The target was a DUF3006 domain-containing protein from Clostridia, or possibly one domain of it: MKYIIDRLEEGLAICETELRKRISVPVSHLPKEVKEGDVLREEEGRFFLDSEETDKRRREMKKKLMDLFE

The starting binder was a nanobody of 126 residues: QVQLVESGGGSVQAGGSLRLSCAASGNFSSIAAMGWFRQAPGKEREGVAALDTRVDIYYYADSVKGRFTVSLDNAKNTVYLQMNSLKPEDTALYYCAAVERGPDSYDDYRLKFKYWGQGTQVTVSA

Predicted structure:
Amino acid sequence: MKYIIDRLEEGLAICETELRKRISVPVSHLPKEVKEGDVLREEEGRFFLDSEETDKRRREMKKKLMDLFE
Amino acid sequence: QVQLVESGGGSVQAGGSLRLSCAASGNFSSIAAMGWFRQAPGKEREGVAALDTRVDIYYYADSVKGRFTVSLDNAKNTVYLQMNSLKPEDTALYYCAAVERGPDSYDDYRLKFKYWGQGTQVTVSA
Repeated sequence: MKYIIDRLEEGLAICETELRKRISVPVSHLPKEVKEGDVLREEEGRFFLDSEETDKRRREMKKKLMDLFE
Repeated sequence: QVQLVESGGGSVQAGGSLRLSCAASGNFSSIAAMGWFRQAPGKEREGVAALDTRVDIYYYADSVKGRFTVSLDNAKNTVYLQMNSLKPEDTALYYCAAVERGPDSYDDYRLKFKYWGQGTQVTVSA
């Protein structure tokens, strides 16, 4: 299942699931140096940074930002 | 609800620099992107530069690339536009604008800029 880090606060990552549910995950349970907007993959209760999906999402977000100016 | 207040406009000679500020007040966490538009007399309003408030994503119009830099100070909820190598063609009323975050993290932007400042005048003399 994929999760998007919405924000990082007070040792917690506030994430949103693909089902649009919000969950809190302790930052200590996440890969090092995660940032807001990163995409995580959960496997057997462990979280991994999905670098490919993170990069894809950033490209899509930039296109959306550019489209707002047209 | 968010309010935007611009400052930093003024008059400069061509080749000069100005830095515009846009202070956001209210529910800043609801804002996904902020940016700058400008409108010269008799012309349509055009986008200048914008950034995402959370990730390193930026937009610049071709006419300002390499000369203007948009940045964010999260501690002050303030967006800046550093304008260097100014030209008479940059003369315009500059507006700060903001986009609300979408309904979930998978749809980060609403479809339009919802919040607008009152504008700050920039005048560049030949």

The site had two parts. A helical stretch of the target, from Arg57 to Phe69, offered hydrophobic side chains to the binder's CDR2, CDR3 and framework. Beside it, target strands carrying Ile4, Asp6, Glu16 and Arg20 made a more charged surface, met mostly by CDR3. Numbering is sequential along each chain and follows no antibody scheme.

Every structure and outcome here was computed, so each is a prediction and none a measurement. Each trial modified the incumbent, the best design up to that point.

The first trial changed Tyr59 to Phe in CDR2, where the tyrosine lay against the target's Leu65, Met66 and Phe69. The model suggested that recognition was about the same, and the starting design stayed. Phenylalanine kept all three contacts, so the hydroxyl probably contributed little.

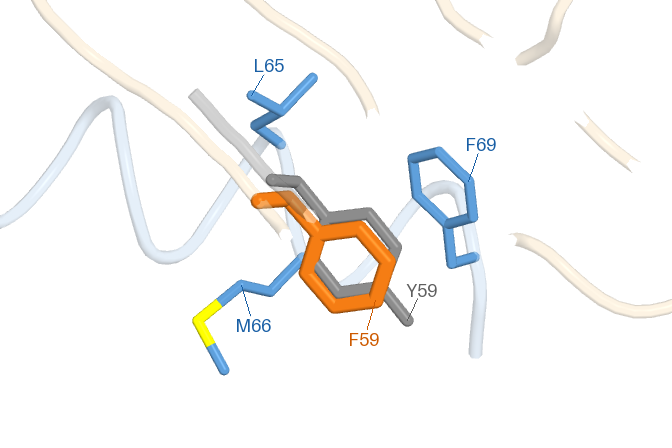
Tyr59 to Phe beside the target's Leu65, Met66 and Phe69, with the old side chain gray, the new one orange and target residues blue. Only one of the repeated predictions is pictured each time, with dashes for its possible hydrogen bonds; only those that persist from model to model count as bonds in the text.

Next came Asp104 to Ser in CDR3. The aspartate formed a salt bridge with the target's Arg20 but also sat near its negatively charged Glu16. This substitution was a predicted improvement and was carried forward. Serine hydrogen-bonded to Glu16, the binder's Asp107 took up a salt bridge with Arg20, and its Tyr106 gained a hydrogen bond to the backbone of the target's Glu18. The loop had apparently shed a repulsion without leaving Arg20 unpaired.

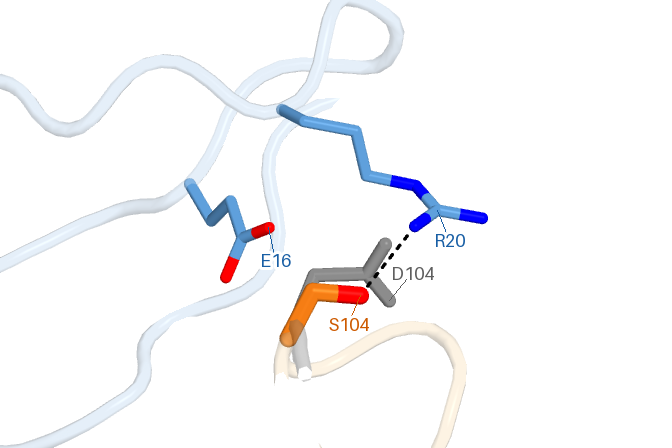
Asp104 to Ser, with the target's Glu16 and Arg20.

One trial combined Ala50 to Trp, Ser104 to Gln and Tyr106 to Arg. Ala50 touched the target's Leu65 and Phe69, Ser104 bonded to its Glu16, and Tyr106 spread across its Lys2, Ile4, Glu16, Thr17, Glu18 and Arg20. The computed verdict was a large setback. The model could not place the binder with confidence, so crowding by tryptophan and loss of the tyrosine's packing are only guesses.

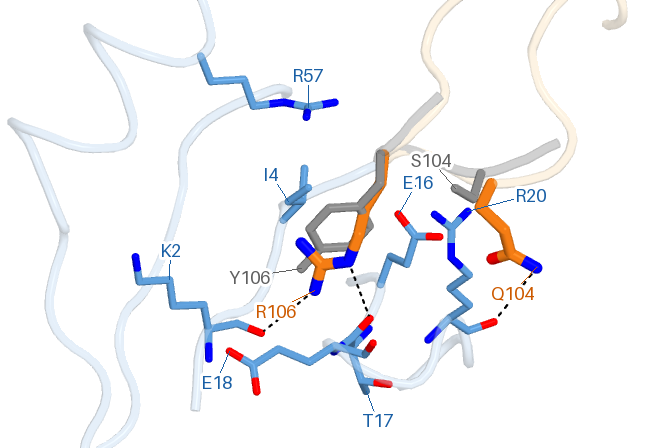
Tyr106 to Arg and Ser104 to Gln, with the target's Lys2, Ile4, Glu16, Thr17, Glu18, Arg20 and Arg57.

Tyr106 to Asn was tried with Arg54 to Thr and Lys112 to Glu. Arg54 held the target's Asp6 by a salt bridge and a backbone hydrogen bond, while Lys112 only grazed its Leu68. The model suggested that the set hindered recognition. Threonine rested on the target's Glu36 instead, asparagine hardly reached the strands, and Glu112 remained peripheral. Either lost anchor could explain the decline.

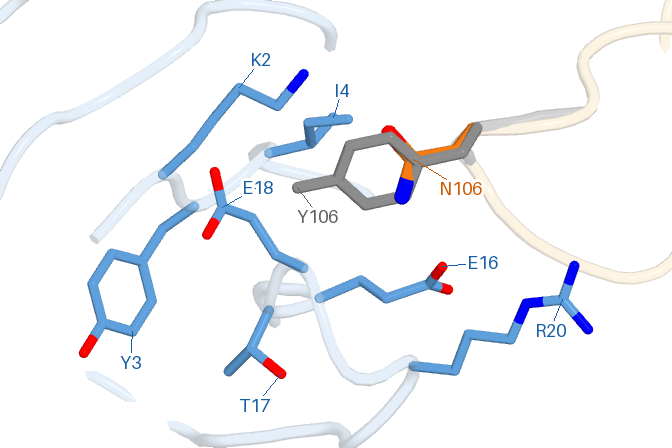
Tyr106 to Asn, with the target's Lys2, Tyr3, Ile4, Glu16, Thr17, Glu18 and Arg20.

Three aspartates were then replaced together: Asp52 to Ser, Asp56 to Asn and Asp108 to Thr. The first two merely skirted the target's helix, whereas Asp108 paired with its Arg57 and Lys64 and leaned on Met61. In this binder, the trio was a setback for predicted binding. Thr108 managed only a hydrogen bond to Lys64. The lost salt bridges may have mattered, but the binder's Arg101 also came near the target's Asp6 and Arg22, adding both attraction and repulsion.

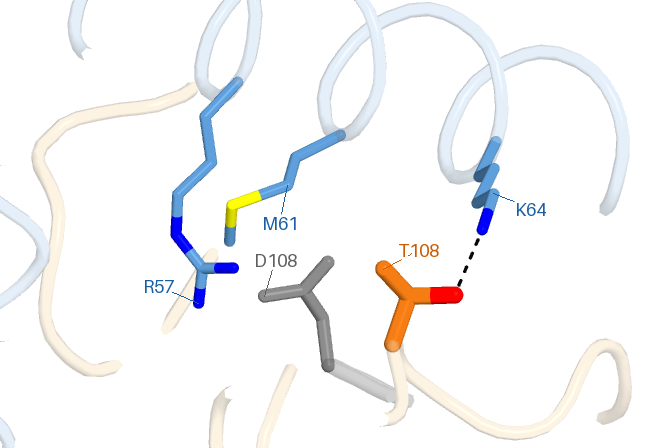
Asp108 to Thr, with the target's Arg57, Met61 and Lys64.

Ile57 to Phe altered a CDR2 residue nestled against the target's Arg58, Met61 and Lys62. In sum, the prediction was a large setback. No reliable pose emerged, though a rigid ring may simply have been too big for this spot on the helix.

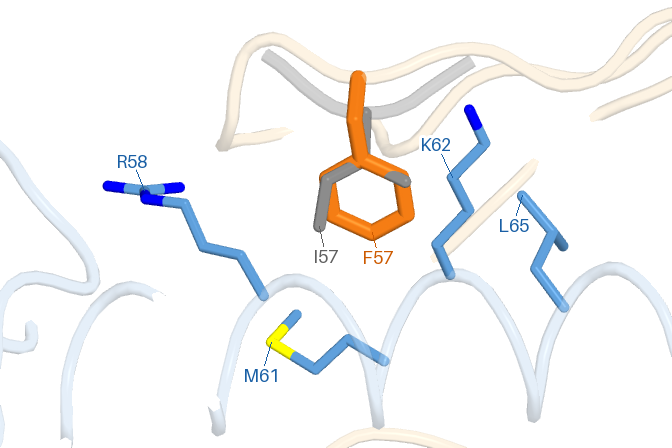
Ile57 to Phe, with the target's Arg58, Met61, Lys62 and Leu65.

Ser104 to Asp, Ser105 to Arg and Asp107 to Gly followed. Positions 104 and 107 engaged the target's Glu16 and Arg20, respectively. Ser105 touched its Ile4, hydrogen-bonded to Asp6 and made backbone hydrogen bonds with Glu16 and Arg57. Our model suggested poorer recognition. Arg105 formed salt bridges with Asp6 and Glu16, but it neared the target's Arg22 and lost the backbone bonds. The salt bridges at binder positions 107 and 108 with Arg20 and Arg57 went too, so the new charge pairs seemingly cost more than they returned.

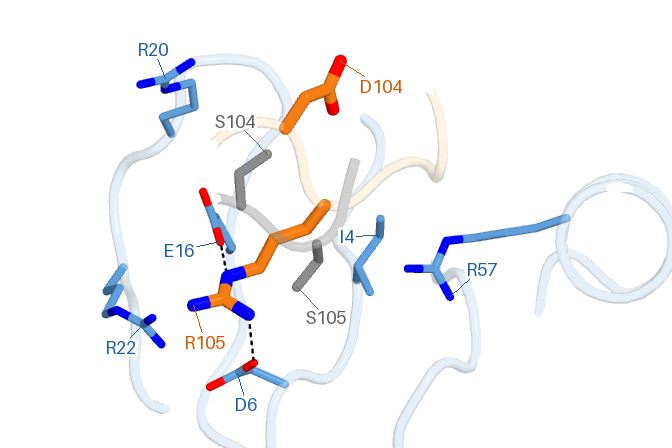
Ser105 to Arg and Ser104 to Asp, with the target's Ile4, Asp6, Glu16, Arg20, Arg22 and Arg57.

Ile57 to Asn put a polar group where isoleucine met the target's Arg58, Met61 and Lys62. This was a setback for modelled binding, again with an uncertain pose. An amide is probably a poor partner for methionine and the hydrocarbon stems of arginine and lysine.

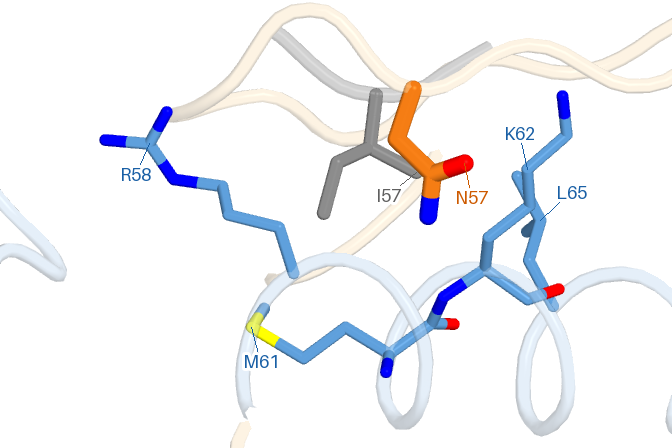
Ile57 to Asn, with the target's Arg58, Met61, Lys62 and Leu65.

Arg54 to Asn, on its own, changed the CDR2 residue that gripped the target's Asp6. The computed result was a setback. Asparagine hydrogen-bonded to the target's Glu36 and let go of Asp6, suggesting that a short, neutral side chain could not replace the long, charged one.

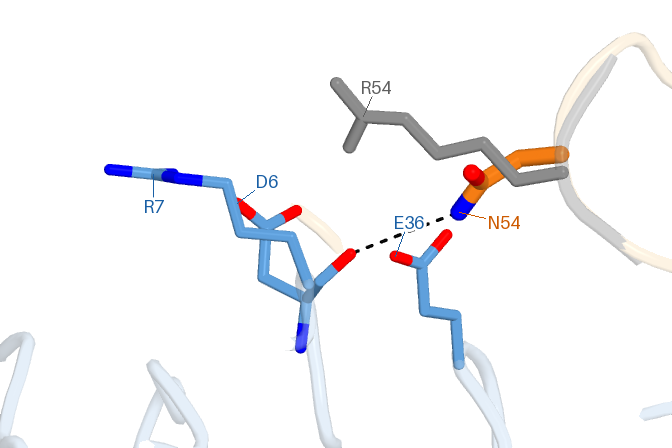
Arg54 to Asn, with the target's Asp6, Arg7 and Glu36.

Arg54 to Lys came with Ser104 to Asp and Ser105 to Gly, involving the contacts to the target's Asp6, Glu16 and Arg57. The model suggested that these substitutions hindered recognition. Lysine preserved both bonds to Asp6, but the other two new residues only brushed the target's Arg20, and the binder's Tyr106 slipped off Thr17 and Glu18. CDR3 was therefore the likelier source of trouble.

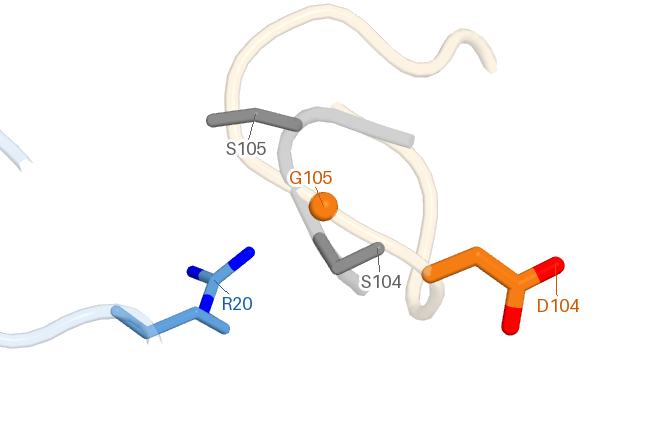
Ser105 to Gly and Ser104 to Asp near the target's Arg20, with the old binder laid onto the new pose.

Another trial joined Ser105 to Tyr, Asp107 to Gly and Asp108 to Tyr. The serine sat on the target's Ile4 and Glu16, and the aspartates paired with its Arg20, Arg57 and Lys64. Together, these were a predicted setback. Tyr105 kept the backbone bonds and Tyr108 lay along the helix, but the salt bridges vanished, as did the hydrogen bonds from the binder's Ser104 and Tyr106. Extra packing apparently did not compensate.

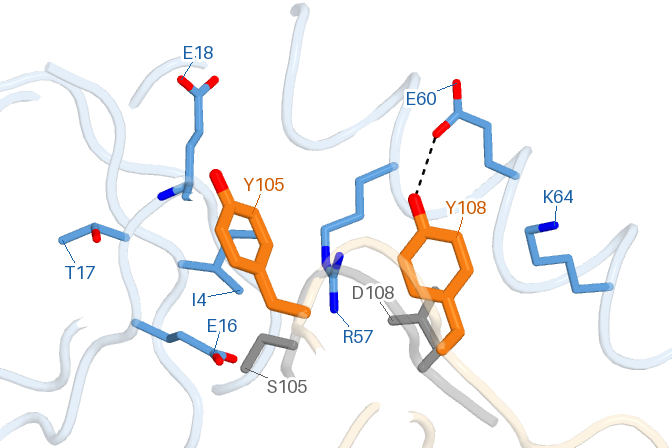
Ser105 to Tyr and Asp108 to Tyr, with the target's Ile4, Glu16, Thr17, Glu18, Arg57, Glu60 and Lys64.

Ile57 to Val, Ser105 to Asp and Asp108 to Pro were tested together. Ile57 and Asp108 both touched the target's Met61, with Asp108 also bridging to Arg57 and Lys64, while Ser105 bonded to Asp6, Glu16 and Arg57. The computed verdict was an improvement, and all three entered the incumbent. Valine kept isoleucine's contacts, proline sat against Met61 and Lys64, and Asp105 retained the backbone bonds.

The contacts did not explain this gain: two salt bridges and Ser104's hydrogen bond disappeared, and Asp105 lay near the like charges of the target's Asp6 and Glu16. Proline may have steadied the loop, but no substitution was isolated.

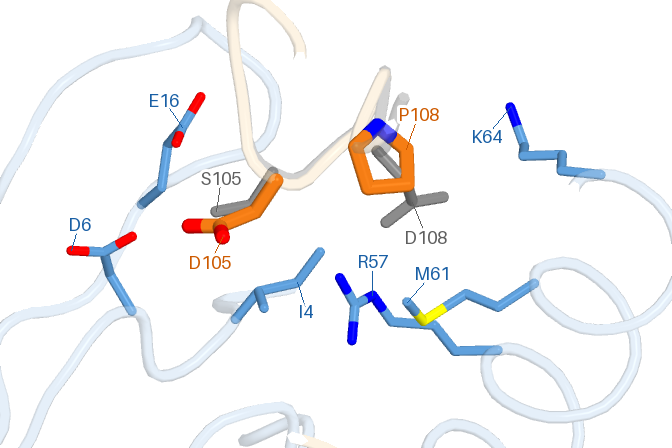
Ser105 to Asp and Asp108 to Pro, with the target's Ile4, Asp6, Glu16, Arg57, Met61 and Lys64.

Val57 to Ile was then combined with Val99 to Ala and Asp105 to Pro. Val57 lay on the target's helix, Val99 touched its Leu68, and Asp105 made backbone bonds with its Glu16 and Arg57. The model suggested much poorer recognition. Isoleucine matched valine's contacts, but alanine scarcely reached Leu68, and proline, which has no backbone NH, lost the bond to Glu16. Both losses plausibly contributed.

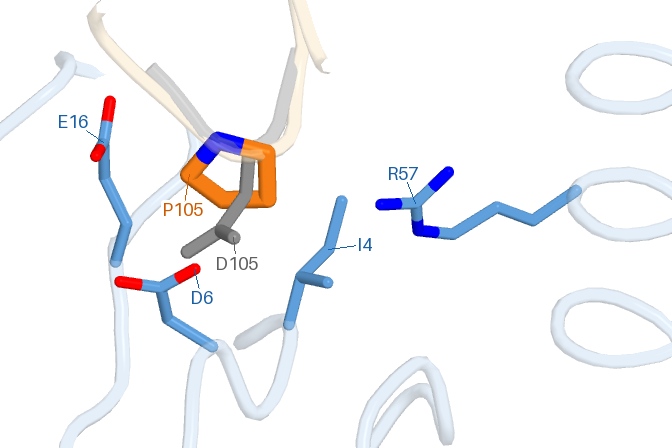
Asp105 to Pro, with the target's Ile4, Asp6, Glu16 and Arg57.

Ser104 to Arg, Asp105 to Tyr and Leu111 to Thr came next. Ser104 now rested on the target's Arg20, Asp105 lay over its Ile4, Asp6 and Glu16, and Leu111 grazed its Leu68. The combination was a setback for predicted binding. Arg104 brought positive charge beside Arg20, and although Tyr105 kept the backbone bonds, the binder's Tyr106 lost several strand contacts. Repulsion and bulk may both have disturbed the loop.

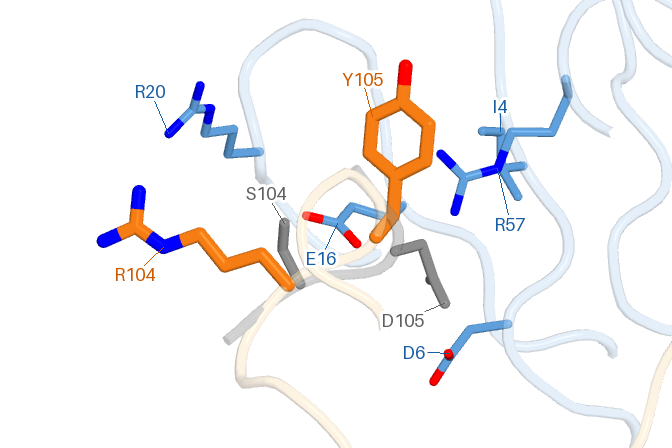
Asp105 to Tyr and Ser104 to Arg, with the target's Ile4, Asp6, Glu16, Arg20 and Arg57.

Phe113 to Val shrank a CDR3 residue that pressed on the target's Leu68 and Phe69. The prediction was an improvement, and valine was kept. It made little contact itself, but the framework's Gly47 gained backbone-to-backbone hydrogen bonds with the target's Phe69 and Glu70. Removing the ring probably let the target's C-terminus settle against the framework.

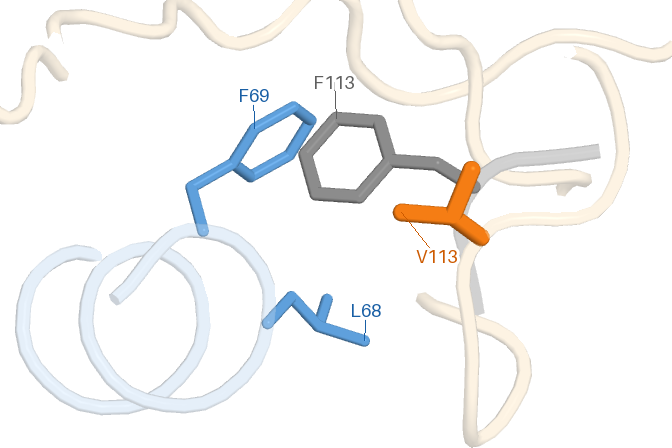
Phe113 to Val, with the target's Leu68 and Phe69.

Leu51 to Phe, Asp105 to Ser and Leu111 to Glu followed. The leucines were only in glancing contact with the target's Leu65 and Leu68, while Asp105 sat near its acidic Asp6 and Glu16. Our model suggested that the set hindered recognition. Serine removed that repulsion and hydrogen-bonded to Glu16, positions 51 and 111 stayed marginal, and the binder's Pro108 left the target's Met61. These contacts offered no clear explanation.

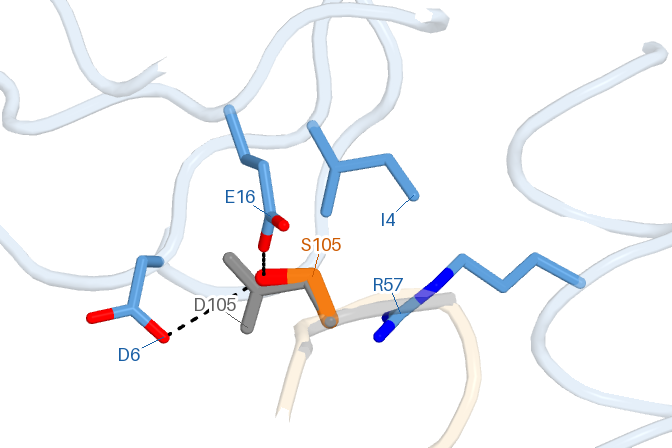
Asp105 to Ser, with the target's Ile4, Asp6, Glu16 and Arg57.

Ala33 to Val, Tyr109 to Gly and Leu111 to Pro were made together. Ala33 and Leu111 lay at the edge of contact, whereas Tyr109 covered the target's Lys64, Leu65 and Leu68. This was a large setback for modelled binding. Val33 reached Leu65 and Pro111 reached Leu68, but glycine gave up nearly all of the tyrosine's packing, and the binder's Gly47 lost its hydrogen bonds. The missing ring was the leading suspect, though it was not tested alone.

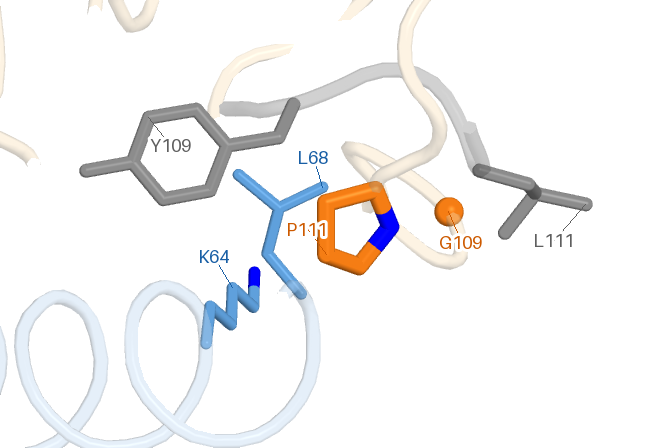
Tyr109 to Gly and Leu111 to Pro near the target's Lys64 and Leu68, with the old binder laid onto the new pose.

Gly35 to Ile added a side chain in CDR1, where glycine barely met the target's Phe69. The computed outcome was a setback. Isoleucine contacted the target's Leu68 and Phe69, but the binder lost the Gly47 hydrogen bonds and Val99's contact with Phe69. As with Phe113, bulk here seemed to keep the target's tail off the framework.

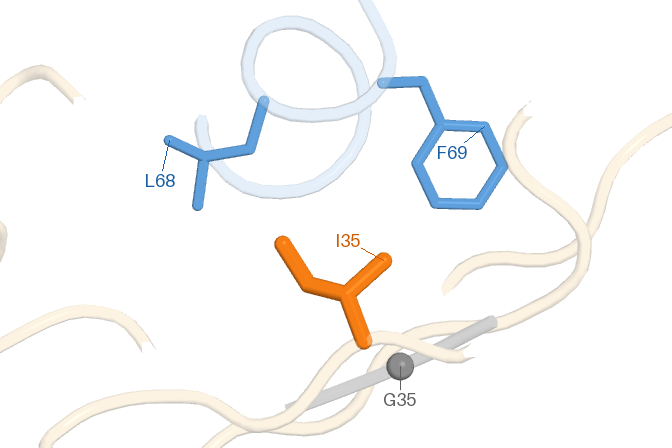
Gly35 to Ile, with the target's Leu68 and Phe69.

Asp56 to Leu changed a CDR2 residue that just brushed the target's Arg58. The model suggested essentially unchanged recognition, so the incumbent stayed. Leucine was equally peripheral, which probably explains the indifference.

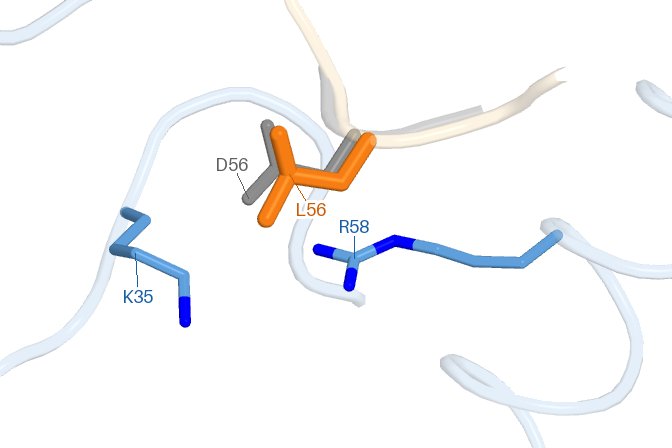
Asp56 to Leu, with the target's Lys35 and Arg58.

The best design overall carried Ile57 to Val, Asp104 to Ser, Ser105 to Asp, Asp108 to Pro and Phe113 to Val. It was predicted to be far better than the start, with a confidently modelled interface: QVQLVESGGGSVQAGGSLRLSCAASGNFSSIAAMGWFRQAPGKEREGVAALDTRVDVYYYADSVKGRFTVSLDNAKNTVYLQMNSLKPEDTALYYCAAVERGPSDYDPYRLKVKYWGQGTQVTVSA

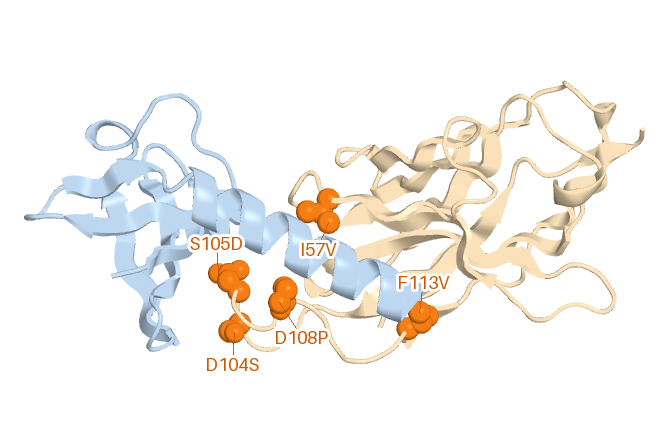
The whole final complex, with the target pale blue, the binder pale orange and side chains that differ from the start as orange spheres.

Along the target's helix, the predictions favor closely fitted hydrophobic side chains. That means a modest aliphatic residue at binder position 57, an aromatic ring at 59 and, on less direct evidence, Val99 and Tyr109, with Phe37 and Ala50 meeting the target's Phe69. They also favor small residues at 35 and 113, apparently leaving room for the target's Phe69 and Glu70 to bond with the backbone of Gly47.

On the strands, the predictions favor a long, positive side chain at binder position 54 for the target's Asp6, a small neutral one at 104, and Tyr106 lying across the surface. Position 105 seems to need a backbone able to bond with the target's Glu16 and Arg57. Asp105 and Pro108 were favored only as a package with Val57.

The predictions argue against a ring or an amide at binder position 57, a charge at 104, and added bulk around the target's Phe69. New contacts seldom appeared to help when they came at the expense of backbone hydrogen bonds.